Designing a minibinder for an ABM domain-containing protein

A site that mixes greasy and charged surfaces asks two things of a binder: cover the nonpolar side chains, and give partners to any polar groups cut off from water. Our target, an ABM domain-containing protein from Cryptococcaceae, poses this problem. Its strands and helices place aromatic and aliphatic residues near acids, lysines and histidines. All structures and binding outcomes here are computed predictions, and none comes from an experiment.

Target sequence: MSFVKYVAFIAKEGKRQELLDLILQIRDEVLANEPGTKLFHVVVDPENGEIITWQHYENDQALEDRHNGKTHGLWLEKKGELVGSFVSRKLPFA

Starting binder sequence: MSARVRAAYAKDRAFKERIYELKTRLARVAARMGRGGSDEDRREYERIRSELDRVRDERDQFVPL

Here is the predicted structure of the unmutated complex.
Amino acid sequence: MSFVKYVAFIAKEGKRQELLDLILQIRDEVLANEPGTKLFHVVVDPENGEIITWQHYENDQALEDRHNGKTHGLWLEKKGELVGSFVSRKLPFA
Amino acid sequence: MSARVRAAYAKDRAFKERIYELKTRLARVAARMGRGGSDEDRREYERIRSELDRVRDERDQFVPL
């Protein structure tokens, strides 16, 4: 069953652009190499600077592949210095 | 590599190992069901599948991207 992951990030003080650049790098790599990720959108809320991602996964295996994929180590290495907080939701399509 | 990053890798490795274990057990039960398994096999399959889903969700909250 396909689903959406909605993740909203607030970066640590002074780290928003670096976090955004990392997320965009991950997006590009994922879209090039992980066919189970159908869409990966990244937007920035101009009101509060929140970075919002919208990811469409074909099934649970596609999300697992995402977590085991090429960019996973990069994320693990950098998230602690860049991410202040986040909310993550796994949502079905209507 | 900082201690924080090492801990993150170790925690995620534990998730990967648990997921692998559960997937292996699930495959074994599925094979029995394909050979004319029982209602007990079906219930075991559902229990393992539920635990796998729970562990996957927990990992996802740890590494949301």

The binder has 65 residues, forming two helices and a short tail. Each candidate is made from, and compared with, the best design so far, which we call the parent.

Ser50Ala is predicted to leave the binder equally good. This position in the second helix has no lasting contact with the target as either residue, so the hydroxyl has no interface role to lose. The starting design remains the parent.

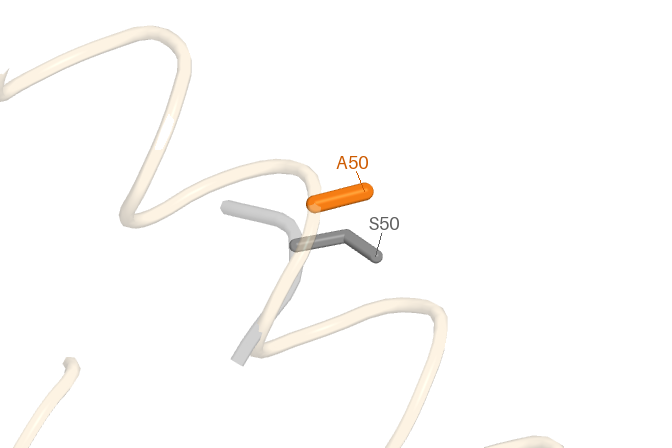
Ser50Ala, with no target residue near enough to draw; close-ups show the old side chain in gray, the new in orange and target residues in blue. Dashes in these pictures mark polar contacts in a single prediction; the description keeps to bonds found in a majority of the models.

The candidate with Lys23Leu and Arg59Thr behaves as a compromised binder in the prediction and is dropped. In the parent, Lys23 of the first helix forms a salt bridge with target Glu64, while Arg59 of the second hydrogen-bonds to target Asn68 and the His67 backbone. The replacements are shorter and uncharged, but the candidate cannot be placed reliably on the target, and we cannot divide the blame between them.

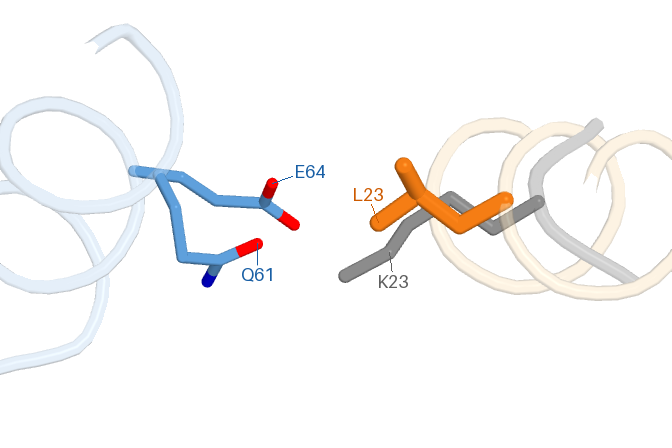
Lys23Leu, laid onto the parent's pose, with target Gln61 and Glu64.

With Tyr9His, predicted affinity is maintained. Tyr9, in the first helix, lies against target Gly73, Leu76 and Glu77, hydrogen-bonding to Glu77 and the Gly73 backbone. Histidine keeps only the Leu76 contact. Those hydrogen bonds seem to add little, perhaps because water serves their partners nearly as well. A tie does not replace the parent, so tyrosine stays.

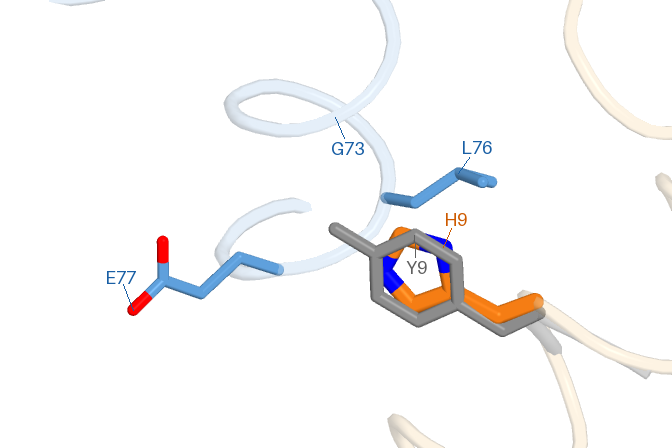
Tyr9His with target Gly73, Leu76 and Glu77.

What does Arg56Ser do? It keeps computed affinity about the same and is not adopted. Serine gives up the second helix's salt bridge to target Glu64, and binder Arg59 loses its hydrogen bond to target Asn68. However, binder Asp53 no longer sits close to the like charge of target Asp60, so relief from repulsion may offset the losses.

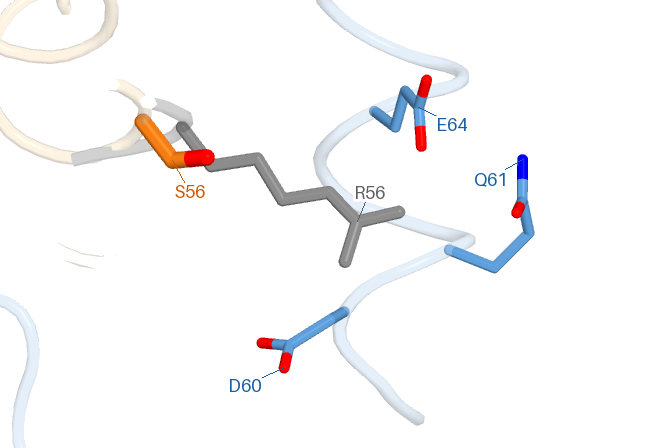
Arg56Ser with target Asp60, Gln61 and Glu64.

Val63Ala leaves us with a far stronger predicted binder, which becomes the parent. Valine, at the end of the second helix, touches target His67, His72 and Leu76 and makes a backbone hydrogen bond to His67. Alanine instead touches target Lys79. Elsewhere, binder Lys16 meets target Asn68, Lys23 settles against target Glu64, and Arg56 pairs with target Asp60. A plausible reading is that the branched valine obstructs a better seating of the whole binder.

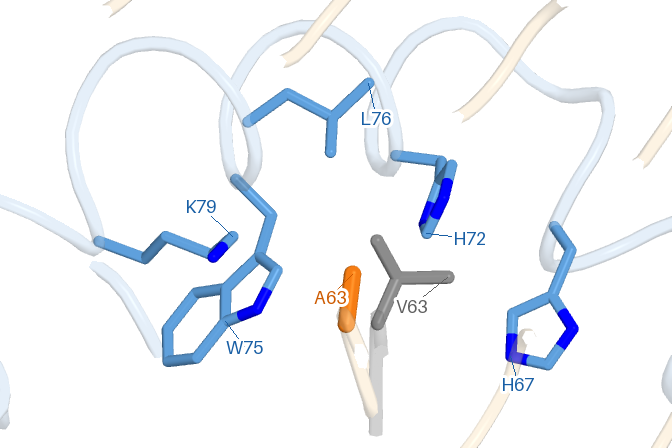
Val63Ala with target His67, His72, Trp75, Leu76 and Lys79.

The Phe62Val candidate is modelled as a poorer binder and is set aside. Near the end of the second helix, Phe62 rests against target Leu76 and Lys79, with a backbone hydrogen bond to the latter. Valine only grazes target Lys79 and Phe86. Binder Asp57 gains a salt bridge to target Lys90, but Arg56 loses its bridge to target Asp60. The ring probably supplies a reach and nonpolar area that valine lacks.

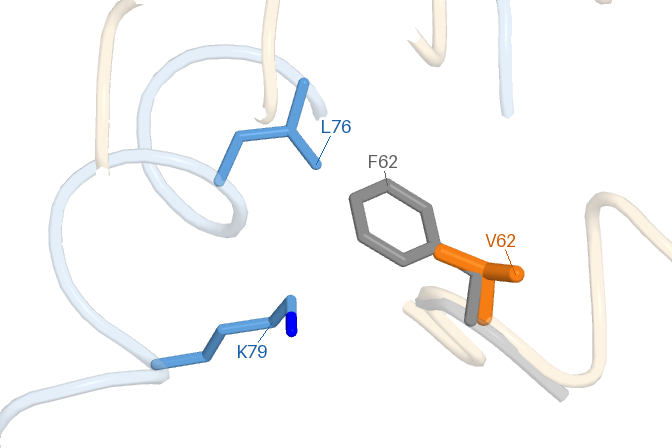
Phe62Val with target Leu76 and Lys79.

For Ala3Pro, predicted affinity holds steady, and the parent is kept. Neither residue engages the target, and proline is often tolerated in the first turn of a helix. Binder Lys23 loses some contact with target Glu64, and Arg56 its bridge to target Asp60, without evident cost.

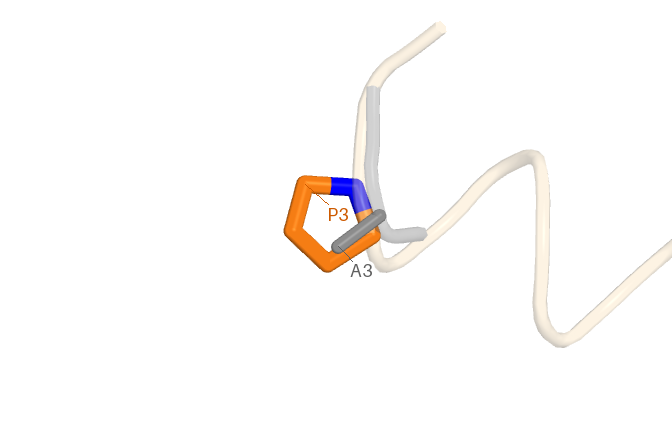
Ala3Pro, with no target residue near enough to draw.

Together, Asp60Ser and Phe62Val lower predicted affinity and are not kept. Binder Asp60, in the second helix, forms a salt bridge with target Lys5, hydrogen-bonds to target Ser88 and touches His67. Serine instead hydrogen-bonds to Lys5 and touches target Leu63, while Val62 again makes only glancing contact. Since Phe62Val is unfavorable alone, we cannot say whether serine does any harm.

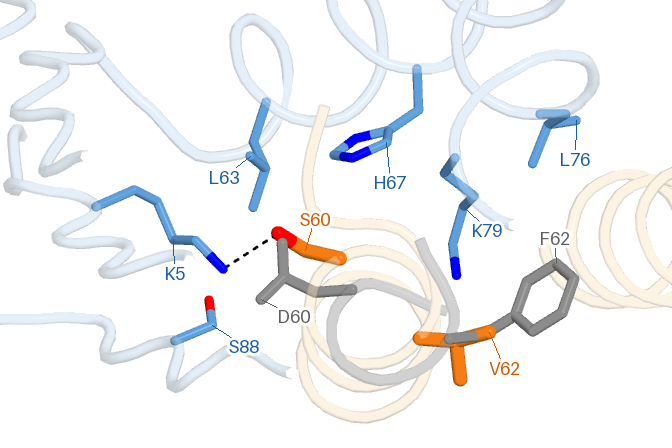
Asp60Ser and Phe62Val with target Lys5, Leu63, His67, Leu76, Lys79 and Ser88.

Arg18Gln with Pro64Trp gives a stronger predicted binder, and both mutations enter the parent. Position 18, in the first helix, has no lasting target contact before or after. In the tail, Pro64 touches target Val7, Phe9 and Phe86, with a backbone hydrogen bond to Lys5, whereas tryptophan lies against target Lys79, Val83 and Phe86. Binder Ala63 also gains contact with target His67 and a backbone hydrogen bond to Trp75. The contacts point to tryptophan, but this pair alone cannot establish that.

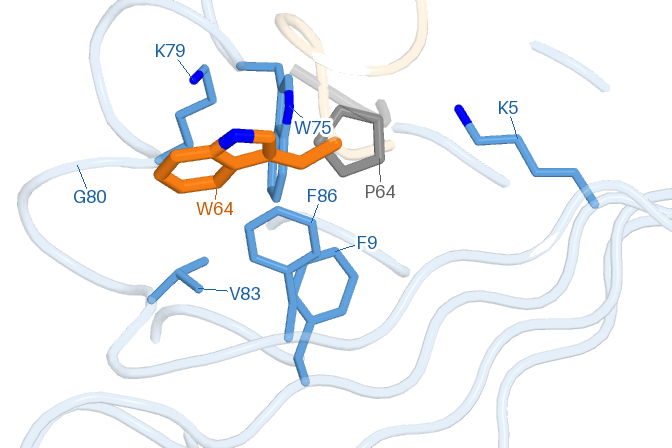
Pro64Trp with target Lys5, Phe9, Trp75, Lys79, Val83 and Phe86.

The reversal Trp64Pro behaves as a weaker binder in the model, so tryptophan stays. Proline returns to target Lys5, Val7 and Phe9, giving up Lys79 and Val83, and binder Ala63 loses touch with target His67. Because Gln18 is still present, this comparison isolates position 64. The broad indole probably suits the patch by covering both nonpolar side chains and the carbon stem of a lysine.

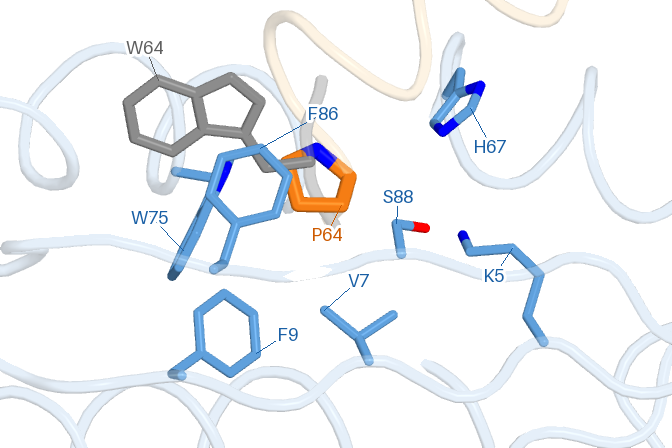
Trp64Pro with target Lys5, Val7, Phe9, Trp75 and Phe86.

With Ala3Pro and Lys16Gly, computed affinity worsens, and the parent stands. Position 3 again stays clear of the target, while glycine removes the contact between Lys16, in the first helix, and target Asn68. Proline's earlier neutrality makes glycine the likelier cause.

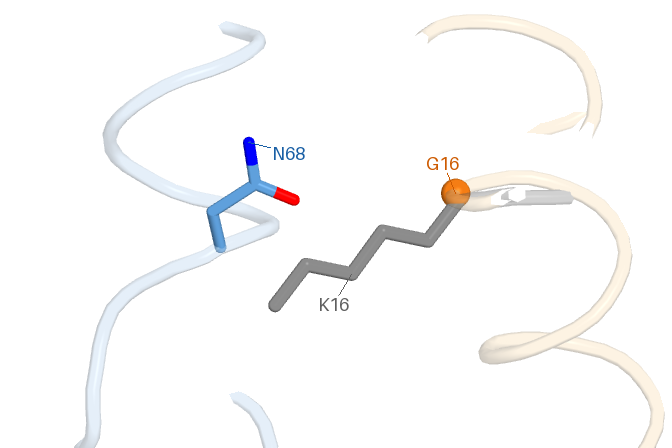
Lys16Gly, from the candidate also carrying Ala3Pro, with target Asn68.

Here is what Lys16Gly does alone: it lowers predicted affinity, so lysine is retained. The contact with target Asn68 again disappears, and proline is not needed to explain the decline. Glycine also makes a helix more flexible, so the cost may come from lost contact, a less stable helix, or both.

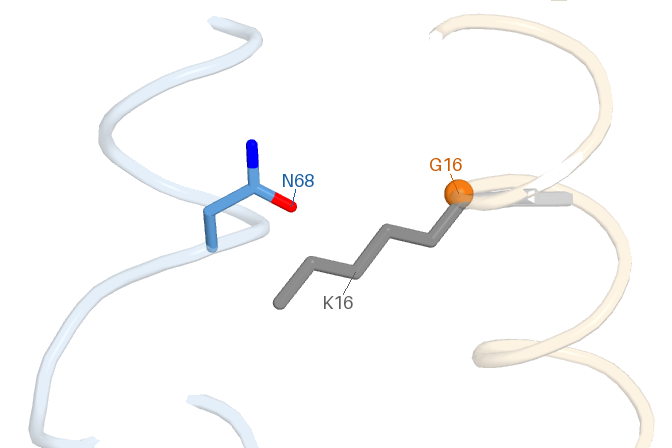
Lys16Gly with target Asn68.

Asp60Asn leaves an equally good binder by prediction and is not carried forward. Asparagine keeps the aspartate's contacts with target Lys5, Leu63 and His67, replacing the Lys5 salt bridge with a hydrogen bond. A polar partner of similar shape appears sufficient here, even without a charge.

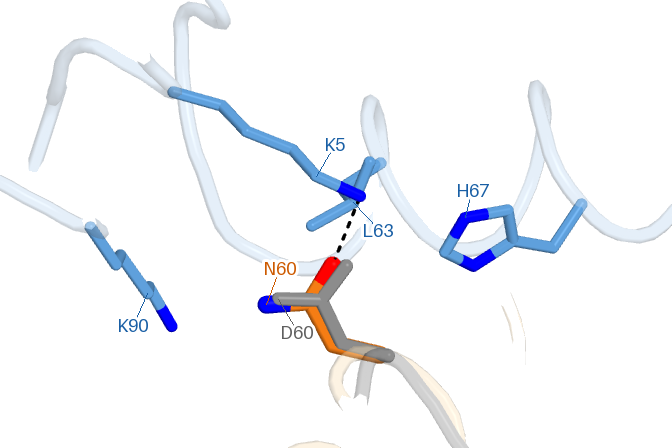
Asp60Asn with target Lys5, Leu63, His67 and Lys90.

The Arg42Gln candidate is modelled as equivalent to the parent, which stays. Neither side chain at this second-helix position holds on to the target, and removing a charge away from the interface makes no evident difference.

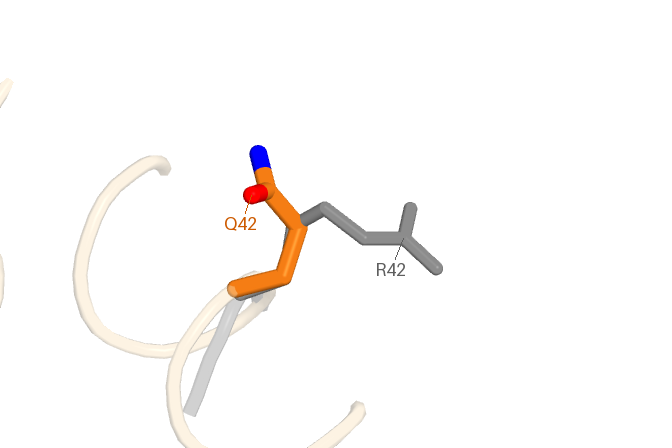
Arg42Gln, with no target residue near enough to draw.

With Lys23Phe, predicted affinity falls sharply, and the mutation is rejected. Lys23 hydrogen-bonds to target Gln61 and pairs with target Glu64. Phenylalanine can do neither and finds no stable contact. Binder Arg59 picks up a salt bridge to Glu64, but Arg56 loses its own, and Lys16 leaves target Asn68. This polar patch seems to need a polar partner, which also fits the earlier result with leucine, although that mutation was not made alone.

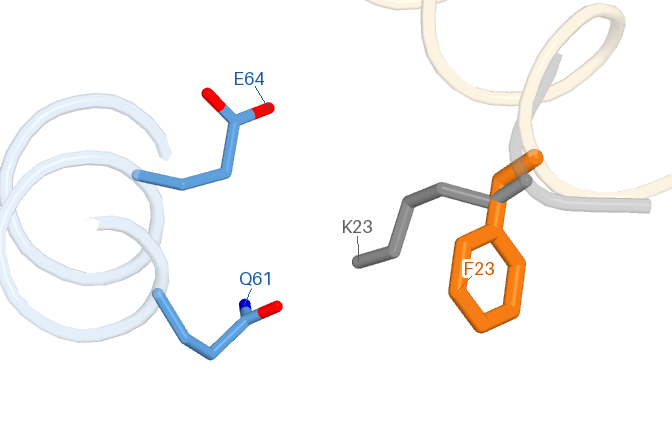
Lys23Phe with target Gln61 and Glu64.

What does Leu65Ser do? It greatly lowers predicted affinity and is discarded. The terminal leucine nestles among target Phe9, Ile26 and Trp75, with a backbone hydrogen bond to Lys5. Serine leaves this pocket, touching target Phe86 and bonding through its backbone to Lys79, while binder Ala63 and Trp64 lose contacts too. A small polar residue apparently cannot anchor the tail in so greasy a cavity.

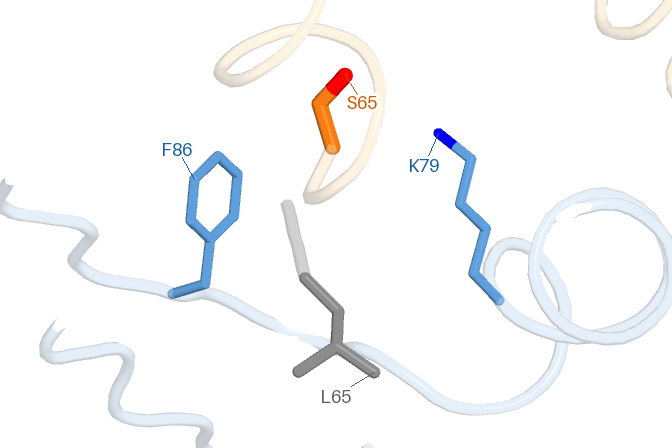
Leu65Ser, with the parent laid onto the new pose, beside target Lys79 and Phe86.

Lys11Arg leaves predicted binding about as strong as before, so the parent is unchanged. The mutation preserves a positive charge in the first helix, and neither residue makes a lasting contact with the target.

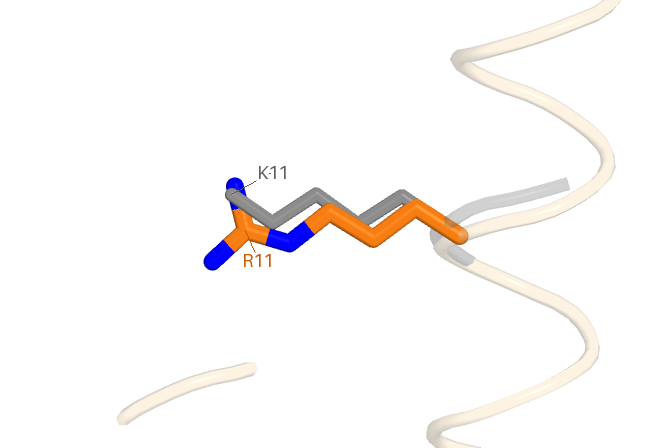
Lys11Arg, with no target residue near enough to draw.

The Leu65Phe candidate behaves as an improved binder in the prediction and becomes the parent. Phenylalanine keeps leucine's contacts with target Phe9, Ile26 and Trp75 and also reaches Val7, Ile23, Phe40, Thr53 and Arg66. Its backbone now hydrogen-bonds to target Arg66 as well as Lys5. The progression from serine to leucine to phenylalanine suggests that this pocket rewards fuller nonpolar filling.

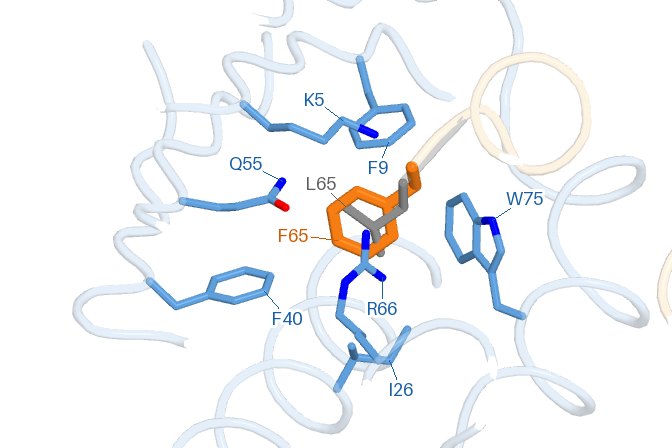
Leu65Phe with target Lys5, Phe9, Ile26, Phe40, Gln55, Arg66 and Trp75.

This is the best design overall, carrying Arg18Gln, Val63Ala, Pro64Trp and Leu65Phe. Its interface is modelled with confidence, and it is predicted to bind far better than the starting design.

Final binder sequence: MSARVRAAYAKDRAFKEQIYELKTRLARVAARMGRGGSDEDRREYERIRSELDRVRDERDQFAWF

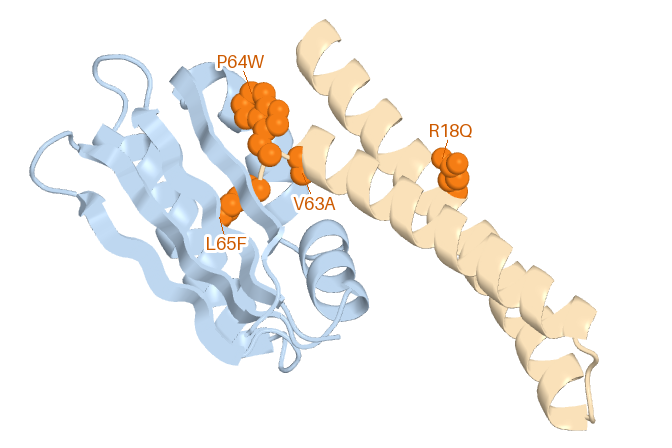
The final complex, with the target in pale blue, the binder in pale orange and side chains that differ from the start as orange spheres.

For this target, the predictions favor a binder anchored by its last few residues. Position 65 wants a large nonpolar side chain, phenylalanine being the best tried, in the pocket around target Phe9, Ile26, Phe40 and Trp75. Position 64 favors tryptophan against target Lys79, Val83 and Phe86. Beside them, position 63 does better with small alanine than with valine, and position 62 with phenylalanine than with valine.

Along the helices, the predictions favor keeping Lys23 opposite target Gln61 and Glu64, and Lys16 beside target Asn68. Binder position 60 accepts either an acid or an amide facing target Lys5. Positions 9 and 56 tolerated the substitutions tried in the starting design, and the mutations at 3, 11, 42 and 50, away from the interface, offer no predicted gain. The things to avoid are a small polar residue in the terminal pocket, proline at 64, valine at 62 or 63, glycine at 16, and a nonpolar replacement for Lys23.